Biochemist: This site mixes greasy side chains with acidic and basic ones across helices and loops, so a binder must cover hydrocarbon without stranding charges. The target is an excisionase family DNA binding domain-containing protein, and the binder an antibody Fv.

Target: MKIATIKREPEDMVYTVEEVATIMRASKQYVYTLINANQIRMLKIPHTRIRKSELERFFRDNEGKDLTNPNEPKDIVI

Starting Fv: VH: QVQLQQSGPELEKPGASVKISCKASGYSTLGYIMNWVKQSHGKSLEWIGLITTLKGKTSYNQKFRGKATLTVDKSSSTAYMDLLSLTSEDSAVYFCARRAMFLRYFEYWGSGTPVTVSS VL: DIELTQSPAIMSASPGEKVTMTCSASSSVKNIHWYQQKSGTSPKRWIYDTSNLASGVPGRFSGSGSGNSYSLTISSVEAEDDATYYCQQESGGIVTFGSGTKVEIK

Modelled complex:
Amino acid sequence: MKIATIKREPEDMVYTVEEVATIMRASKQYVYTLINANQIRMLKIPHTRIRKSELERFFRDNEGKDLTNPNEPKDIVI
Amino acid sequence: QVQLQQSGPELEKPGASVKISCKASGYSTLGYIMNWVKQSHGKSLEWIGLITTLKGKTSYNQKFRGKATLTVDKSSSTAYMDLLSLTSEDSAVYFCARRAMFLRYFEYWGSGTPVTVSS
Amino acid sequence: DIELTQSPAIMSASPGEKVTMTCSASSSVKNIHWYQQKSGTSPKRWIYDTSNLASGVPGRFSGSGSGNSYSLTISSVEAEDDATYYCQQESGGIVTFGSGTKVEIK
Repeated sequence: MKIATIKREPEDMVYTVEEVATIMRASKQYVYTLINANQIRMLKIPHTRIRKSELERFFRDNEGKDLTNPNEPKDIVI
Repeated sequence: QVQLQQSGPELEKPGASVKISCKASGYSTLGYIMNWVKQSHGKSLEWIGLITTLKGKTSYNQKFRGKATLTVDKSSSTAYMDLLSLTSEDSAVYFCARRAMFLRYFEYWGSGTPVTVSS
Repeated sequence: DIELTQSPAIMSASPGEKVTMTCSASSSVKNIHWYQQKSGTSPKRWIYDTSNLASGVPGRFSGSGSGNSYSLTISSVEAEDDATYYCQQESGGIVTFGSGTKVEIK
């Protein structure tokens, strides 16, 4: 039973809310606020997860914005 | 651990231009915001401007428009600042300072690049 | 632009003394951040979001304040605290710094 495989970490494609909060230097509560404001999309499998590609999309789309209030994004770099 | 390595000291004549580099010790697919700060002779710090590393968008302190130009090279993880039309008032130490996209403070500072403009 | 006024510009202290320095903003700001800079070196992240100590900052440091009045306190200074401390804010994408408080430990 020898399968030549590239070993992959179990969550290479998804993050937990706690991991995203750590990456953002923010609280889990703030991450949930982003999700609830439809600023970042999540998966339920069955717990909340965020795809790596979605986090990358979120950072790219929101470069230069103030998202202190996720429901009222403000441009601070144009 | 992120380290920002800046190019070495510059000695220039009035009217010349100089290009200062700031190399980050790794690529980030999530991007960051590179800021530039002037410190004249150990005095207060002046913010020059910023550049976003994913889209290359810039914002400048009005005082430095036309004086400083900010660019990035994503492939080498290096940010640049060009200072144009140097005068003795441009003699200072110039720092790059990095922040994560949503933070309002600088997590990492470069080593500083002294620029001396002879009279 | 929001001006940050730091006071005092220079202070001396003996080891063990409590010192407090202030950073006053010309308009209300959300937070003040502090950097320590020793002579000949780059500034270092010291206190962020008004009251949070950066990693490695000794517990004798604290930050407080709100609105347009903020402070950095060292409860019992040590020789290694000899440095200049700068406050900083960001509003609307514009960053400003205070002029610094130089702390000399005798």

Structural biologist: Every structure and outcome here is computed rather than measured. Numbering runs sequentially along each chain; antibody residues carry VH or VL, and the others are the target's. Each step is compared with the parent sequence, the best design so far.

Biochemist: Would VH Lys55Gln with VH Met101Lys strengthen the grip?

Structural biologist: No, the predicted grip is far weaker, with no reliable pose. In the parent, VH Lys55 in CDR-H2 hydrogen-bonds to Arg60's backbone and to Glu63, while VH Met101 in CDR-H3 lies against Phe59 and Glu63. Burying a charge beside Phe59 could be costly, but either substitution may be responsible.

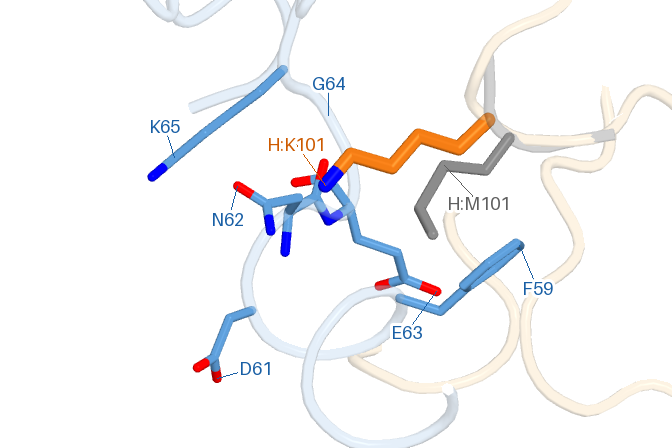
VH Met101Lys near Phe59 and Glu63, with the old side chain gray, the new one orange and target residues blue. Dashes in these pictures mark polar contacts in a single prediction; the text counts only contacts that most of the models share.

Biochemist: Would VL Gly93Tyr bind better or worse?

Structural biologist: Neither; it is predicted to be about the same, so the parent stays. This CDR-L3 glycine only grazes Ile76. Tyrosine covers Ile76 and Ile78 and hydrogen-bonds to Gly64's backbone, but VH Leu50 loses Val77, perhaps cancelling the gain.

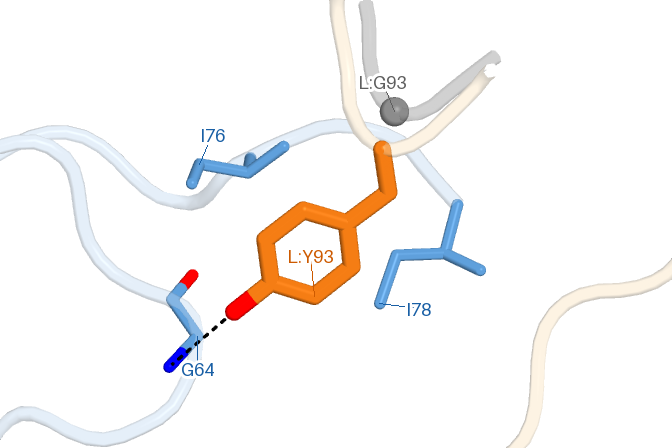
VL Gly93Tyr with Gly64, Ile76 and Ile78.

Biochemist: Are VH Leu30His and VH Arg104Gly tolerated together?

Structural biologist: No, predicted affinity falls, and the pose becomes uncertain. VH Leu30 in CDR-H1 nestles against helical Leu55, Glu56 and Phe59, where histidine would be more polar. Glycine cannot keep the salt bridge from VH Arg104 to Asp66. Either could matter.

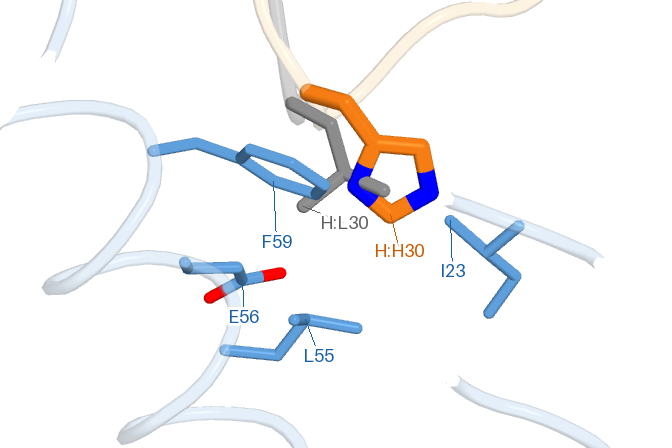
VH Leu30His with Leu55, Glu56 and Phe59.

Biochemist: Would VH Ala100Ser with VH Phe102Leu tighten binding?

Structural biologist: No, modelled binding weakens, without a dependable pose. In CDR-H3, VH Ala100 touches Arg25, and VH Phe102 sits among Phe58, Phe59, Asn62 and Leu67. Leucine may fill that aromatic niche poorly, though serine's effect cannot be separated.

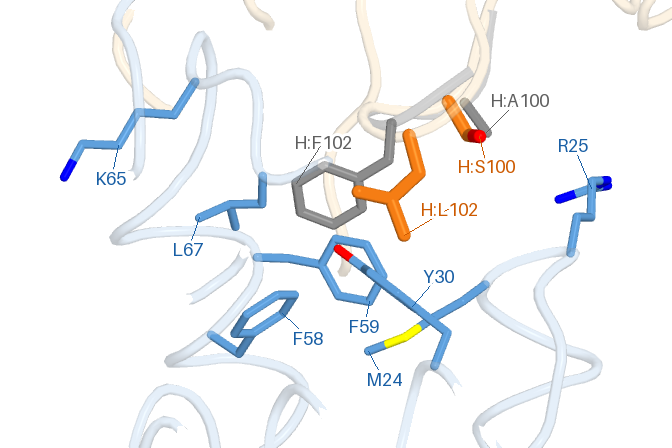
VH Ala100Ser and VH Phe102Leu near Arg25, Phe58 and Phe59.

Biochemist: Is VH Leu54Arg with VL Glu90Tyr better or worse than the parent?

Structural biologist: Far worse in the prediction, with no settled pose. VH Leu54 rests against Arg60 and Glu63, so arginine might be repelled by Arg60. VL Glu90 only brushes Ile76, but its replacement may contribute too.

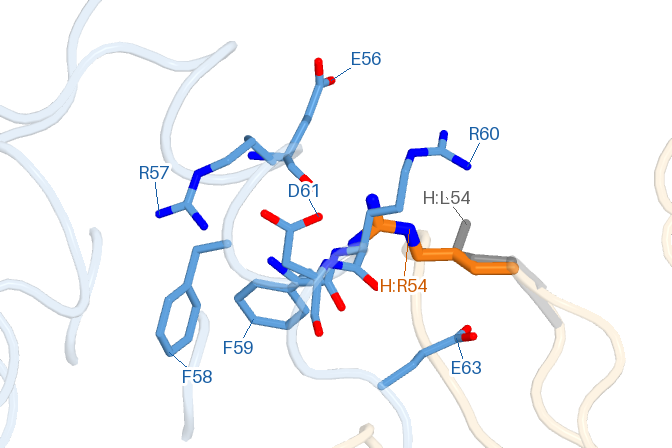
VH Leu54Arg near Arg60 and Glu63.

Biochemist: Is VH Thr29Asp tolerated without loss of affinity?

Structural biologist: Yes, predicted affinity even improves, and it is carried forward. This CDR-H1 threonine touches and hydrogen-bonds to Glu56. Aspartate instead forms a salt bridge with Arg25, apparently a better exchange.

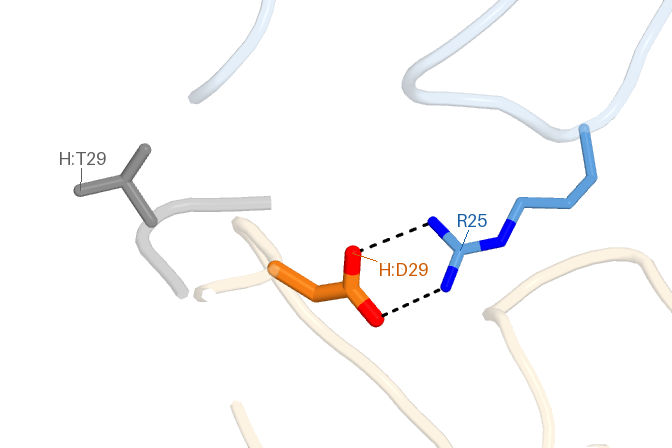
VH Thr29Asp with Arg25.

Biochemist: Would VH Leu30Arg with VH Arg104Tyr strengthen binding?

Structural biologist: No, computed binding drops sharply, and the pose is unresolved. A charge replaces the leucine facing Leu55 and Phe59, while tyrosine cannot form a salt bridge with Asp66. Again these positions change together, so neither takes the blame alone.

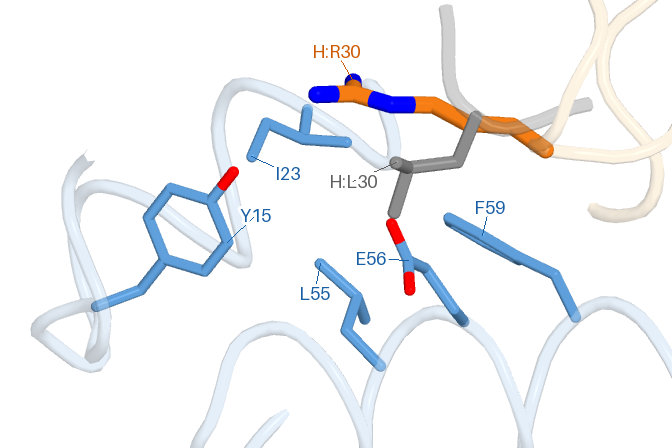
VH Leu30Arg with Leu55, Glu56 and Phe59.

Biochemist: Would VH Leu103Thr bind better or worse?

Structural biologist: Better, by prediction, and it joins the parent sequence. Both residues lie against Arg25 from CDR-H3, so the contacts don't explain the gain. A smaller, polar side chain may suit that charged neighbor.

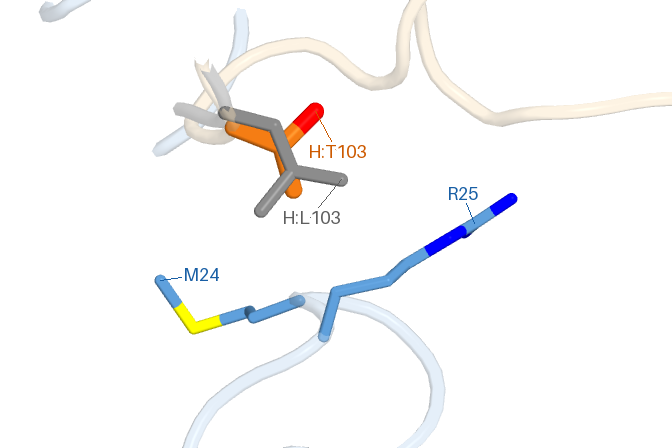
VH Leu103Thr with Met24 and Arg25.

Biochemist: Is VH Tyr105Arg tolerated?

Structural biologist: No, much of the predicted affinity is lost. Old and new side chains both just skim Arg25, but VH Thr103 loses its contact there. Charge repulsion is possible, as is a disturbance of CDR-H3's shape.

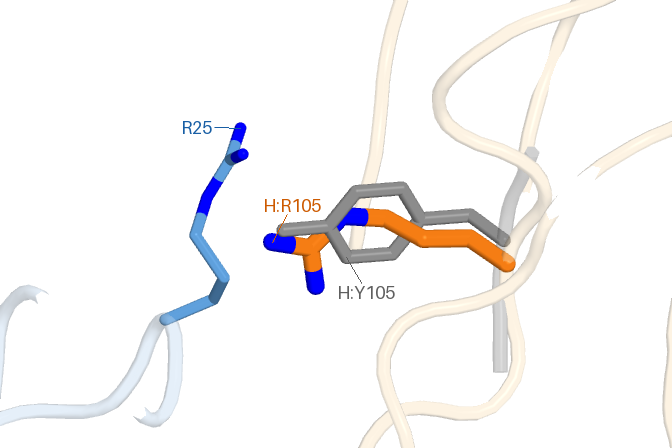
VH Tyr105Arg with Arg25.

Biochemist: Would VH Thr58Phe strengthen the grip?

Structural biologist: No, modelled binding stays roughly where it is, and threonine remains. Both residues hardly reach Val77 and Ile78 from CDR-H2, so the ring apparently buries little extra surface.

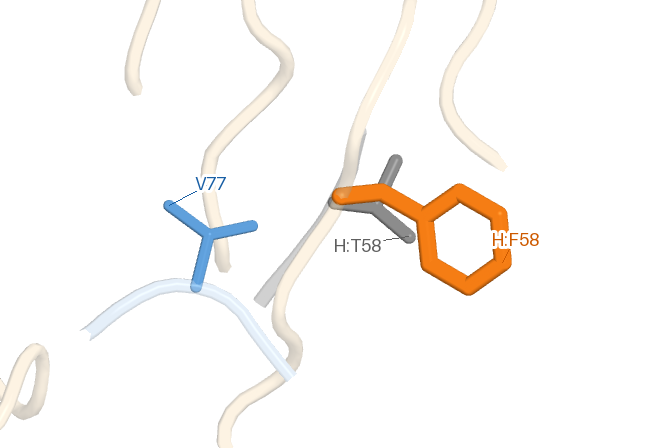
VH Thr58Phe with Val77.

Biochemist: Does VH Phe102Gly with VL Gly93Arg come out better or worse?

Structural biologist: Far worse, the prediction says, with no trustworthy pose. Glycine removes the ring that now sits among Met24, Phe58, Phe59 and Asn62, while arginine brings charge near greasy Ile76. Both are plausible causes.

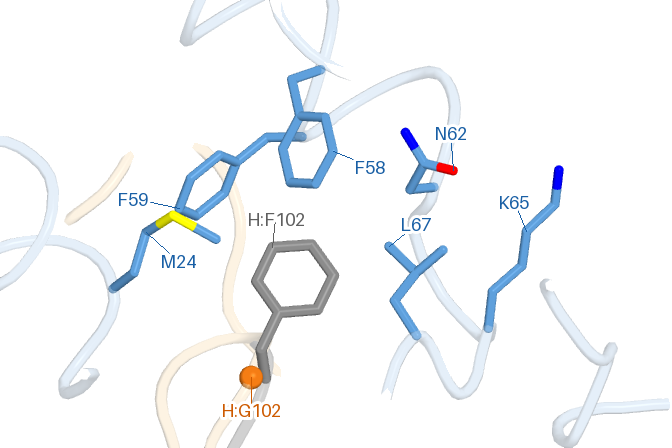
VH Phe102Gly with Met24, Phe58, Phe59 and Asn62.

Biochemist: Are VH Gly31Ile and VH Lys55Gln tolerated?

Structural biologist: No, predicted affinity falls steeply, and the pose is in doubt. VH Gly31 in CDR-H1 grazes Phe59 and may lack room for isoleucine. Glutamine removes the lysine's charge near Glu63, but again it is not tested alone.

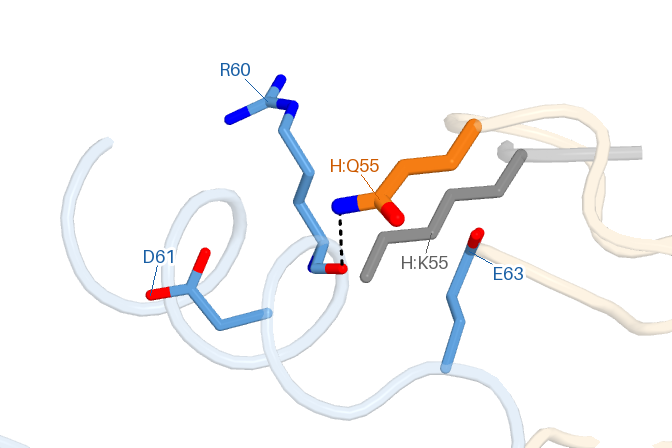
VH Lys55Gln with Arg60, Asp61 and Glu63.

Biochemist: Would VH Lys55Ser alone strengthen binding?

Structural biologist: No, the computed grip is far weaker, with no reliable pose. Lysine lies along Arg60 and Glu63 and reaches Arg60's backbone. Serine is short and neutral; taken with the glutamine variants, this suggests that reach and positive charge matter here.

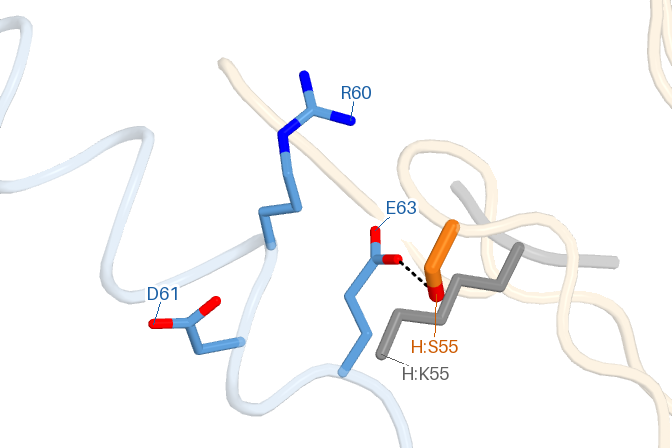
VH Lys55Ser with Arg60, Asp61 and Glu63.

Biochemist: Would VH Tyr105Met bind better or worse?

Structural biologist: Far worse, as modelled, and the pose is uncertain. The tyrosine's faint contact with Arg25 cannot explain that. Since neutral methionine suffers as arginine does, repulsion is not a sufficient reason; the ring may support CDR-H3.

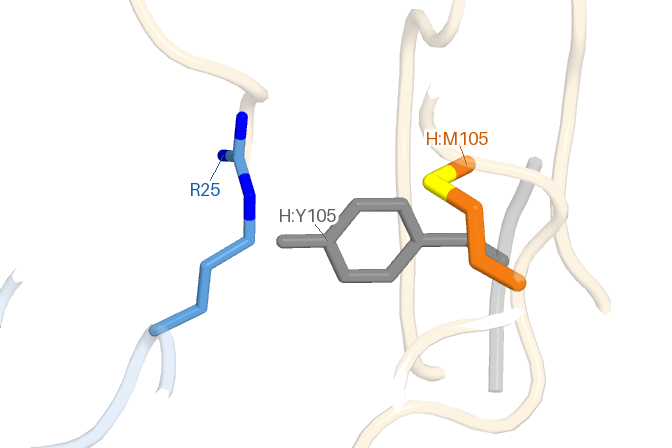
VH Tyr105Met with Arg25.

Biochemist: Are VH Tyr27Pro and VH Leu54Ile tolerated?

Structural biologist: Yes, predicted affinity improves, and both are kept. Proline gives up a marginal CDR-H1 contact with Arg25. Isoleucine, like leucine, lies against Phe59, Arg60 and Glu63 and keeps the backbone hydrogen bond to Glu63. The contacts explain little, and neither substitution can be credited alone.

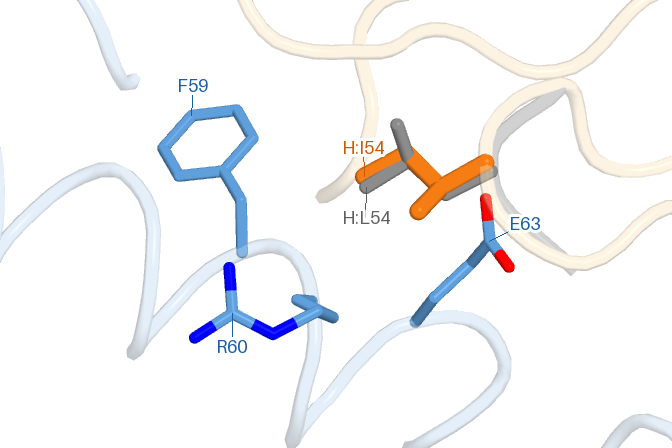
VH Leu54Ile with Phe59, Arg60 and Glu63.

Biochemist: Would VH Lys57Leu with VL Gly93Tyr tighten the grip?

Structural biologist: Yes, predicted binding strengthens, and both enter the parent sequence. VH Lys57 in CDR-H2 hardly reaches Val77, whereas leucine settles against Ile78. Tyrosine covers Gly64, Ile76 and Ile78 and hydrogen-bonds to Gly64's backbone. VH Lys55 loses its packing against Arg60 but gains a hydrogen bond to Glu63's backbone, and VL Lys30 gains one to Thr68. Tyrosine alone is neutral in an earlier parent, so the pair may cooperate around Ile78, though leucine is never isolated.

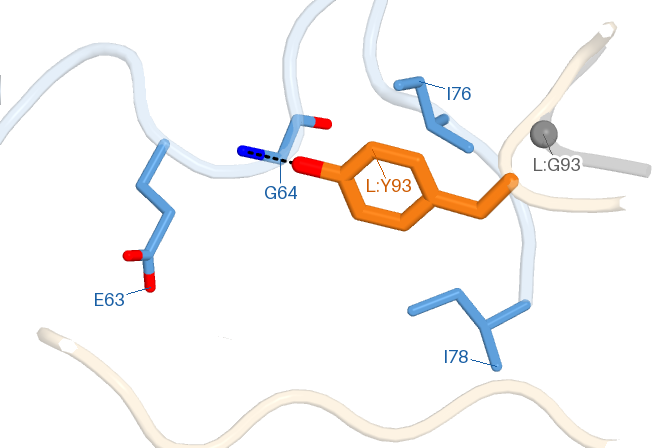
VL Gly93Tyr with Gly64, Ile76 and Ile78.

Biochemist: Is VH Thr52Asp better or worse?

Structural biologist: Far worse by prediction, with no dependable pose. This CDR-H2 threonine touches and hydrogen-bonds to Glu63. Aspartate replaces a hydrogen-bond donor with a negative charge, probably repelling the glutamate.

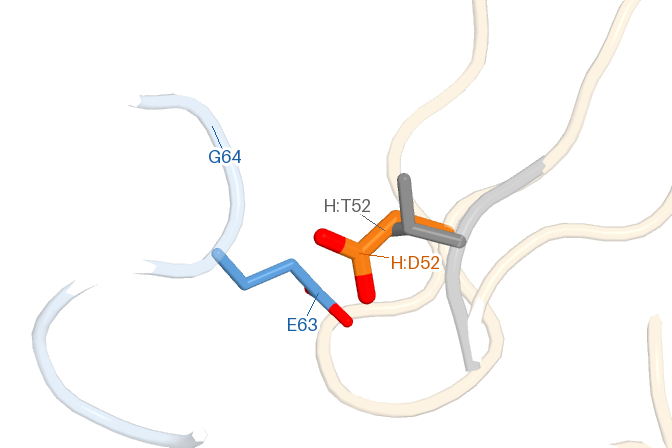
VH Thr52Asp with Glu63 and Gly64.

Biochemist: Is VH Phe102Asn tolerated?

Structural biologist: No, the predicted loss is large. Asparagine touches Met24 and hydrogen-bonds to the backbones of Met24 and Arg25, but abandons Phe58, Phe59 and Asn62. The salt bridges from VH Asp29 to Arg25 and VH Arg104 to Asp66 vanish, as does the VL Lys30 bond to Thr68. Together with the leucine and glycine variants, this suggests the ring anchors the wider interface.

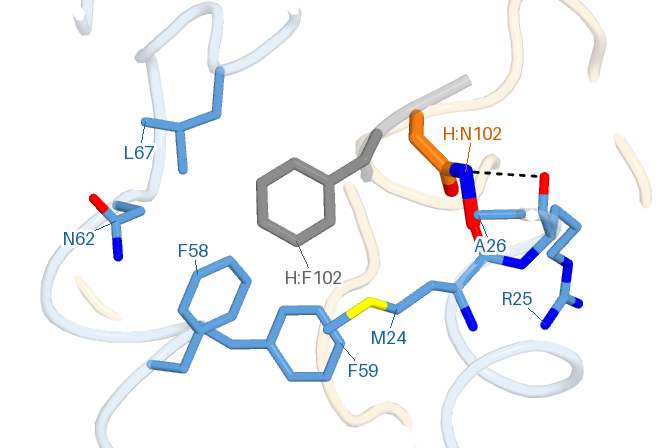
VH Phe102Asn with Met24, Arg25, Phe58 and Phe59.

Biochemist: Which design is best overall?

Structural biologist: The one carrying VH Tyr27Pro, Thr29Asp, Leu54Ile, Lys57Leu and Leu103Thr, plus VL Gly93Tyr. It is predicted to bind far better than the starting Fv, with a confidently modelled interface.

Final Fv: VH: QVQLQQSGPELEKPGASVKISCKASGPSDLGYIMNWVKQSHGKSLEWIGLITTIKGLTSYNQKFRGKATLTVDKSSSTAYMDLLSLTSEDSAVYFCARRAMFTRYFEYWGSGTPVTVSS VL: DIELTQSPAIMSASPGEKVTMTCSASSSVKNIHWYQQKSGTSPKRWIYDTSNLASGVPGRFSGSGSGNSYSLTISSVEAEDDATYYCQQESGYIVTFGSGTKVEIK

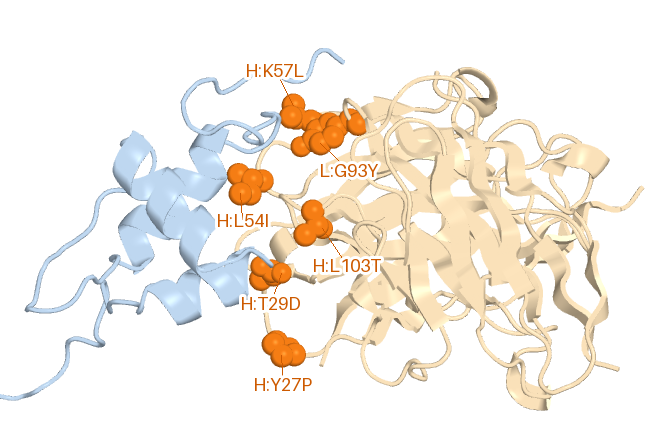
The final complex, target pale blue and binder pale orange, with side chains that differ from the start as orange spheres.

Biochemist: So what does this target want from a binder?

Structural biologist: The predictions favor a hydrophobic center around Phe58 and Phe59, with an aromatic ring at VH 102 and nonpolar neighbors VH Leu30, Ile54 and Met101. Around it they favor matched polar partners: VH Thr52 and Lys55 for Glu63 and the nearby backbone, acidic VH Asp29 and Glu107 plus small Thr103 for Arg25, and VH Arg104 for Asp66. VH Leu57 and VL Tyr93 together cover the Ile76 to Ile78 loop. The support for VH Leu30, Met101 and Arg104 comes only from contacts and paired substitutions, and for Glu107 from contacts alone.

They disfavor an acid at VH 52, shortening and neutralizing VH Lys55, trading the VH Phe102 ring for hydrogen bonds and, less certainly, putting charges into the hydrophobic center. They also favor keeping VH Tyr105, however little of the target it touches.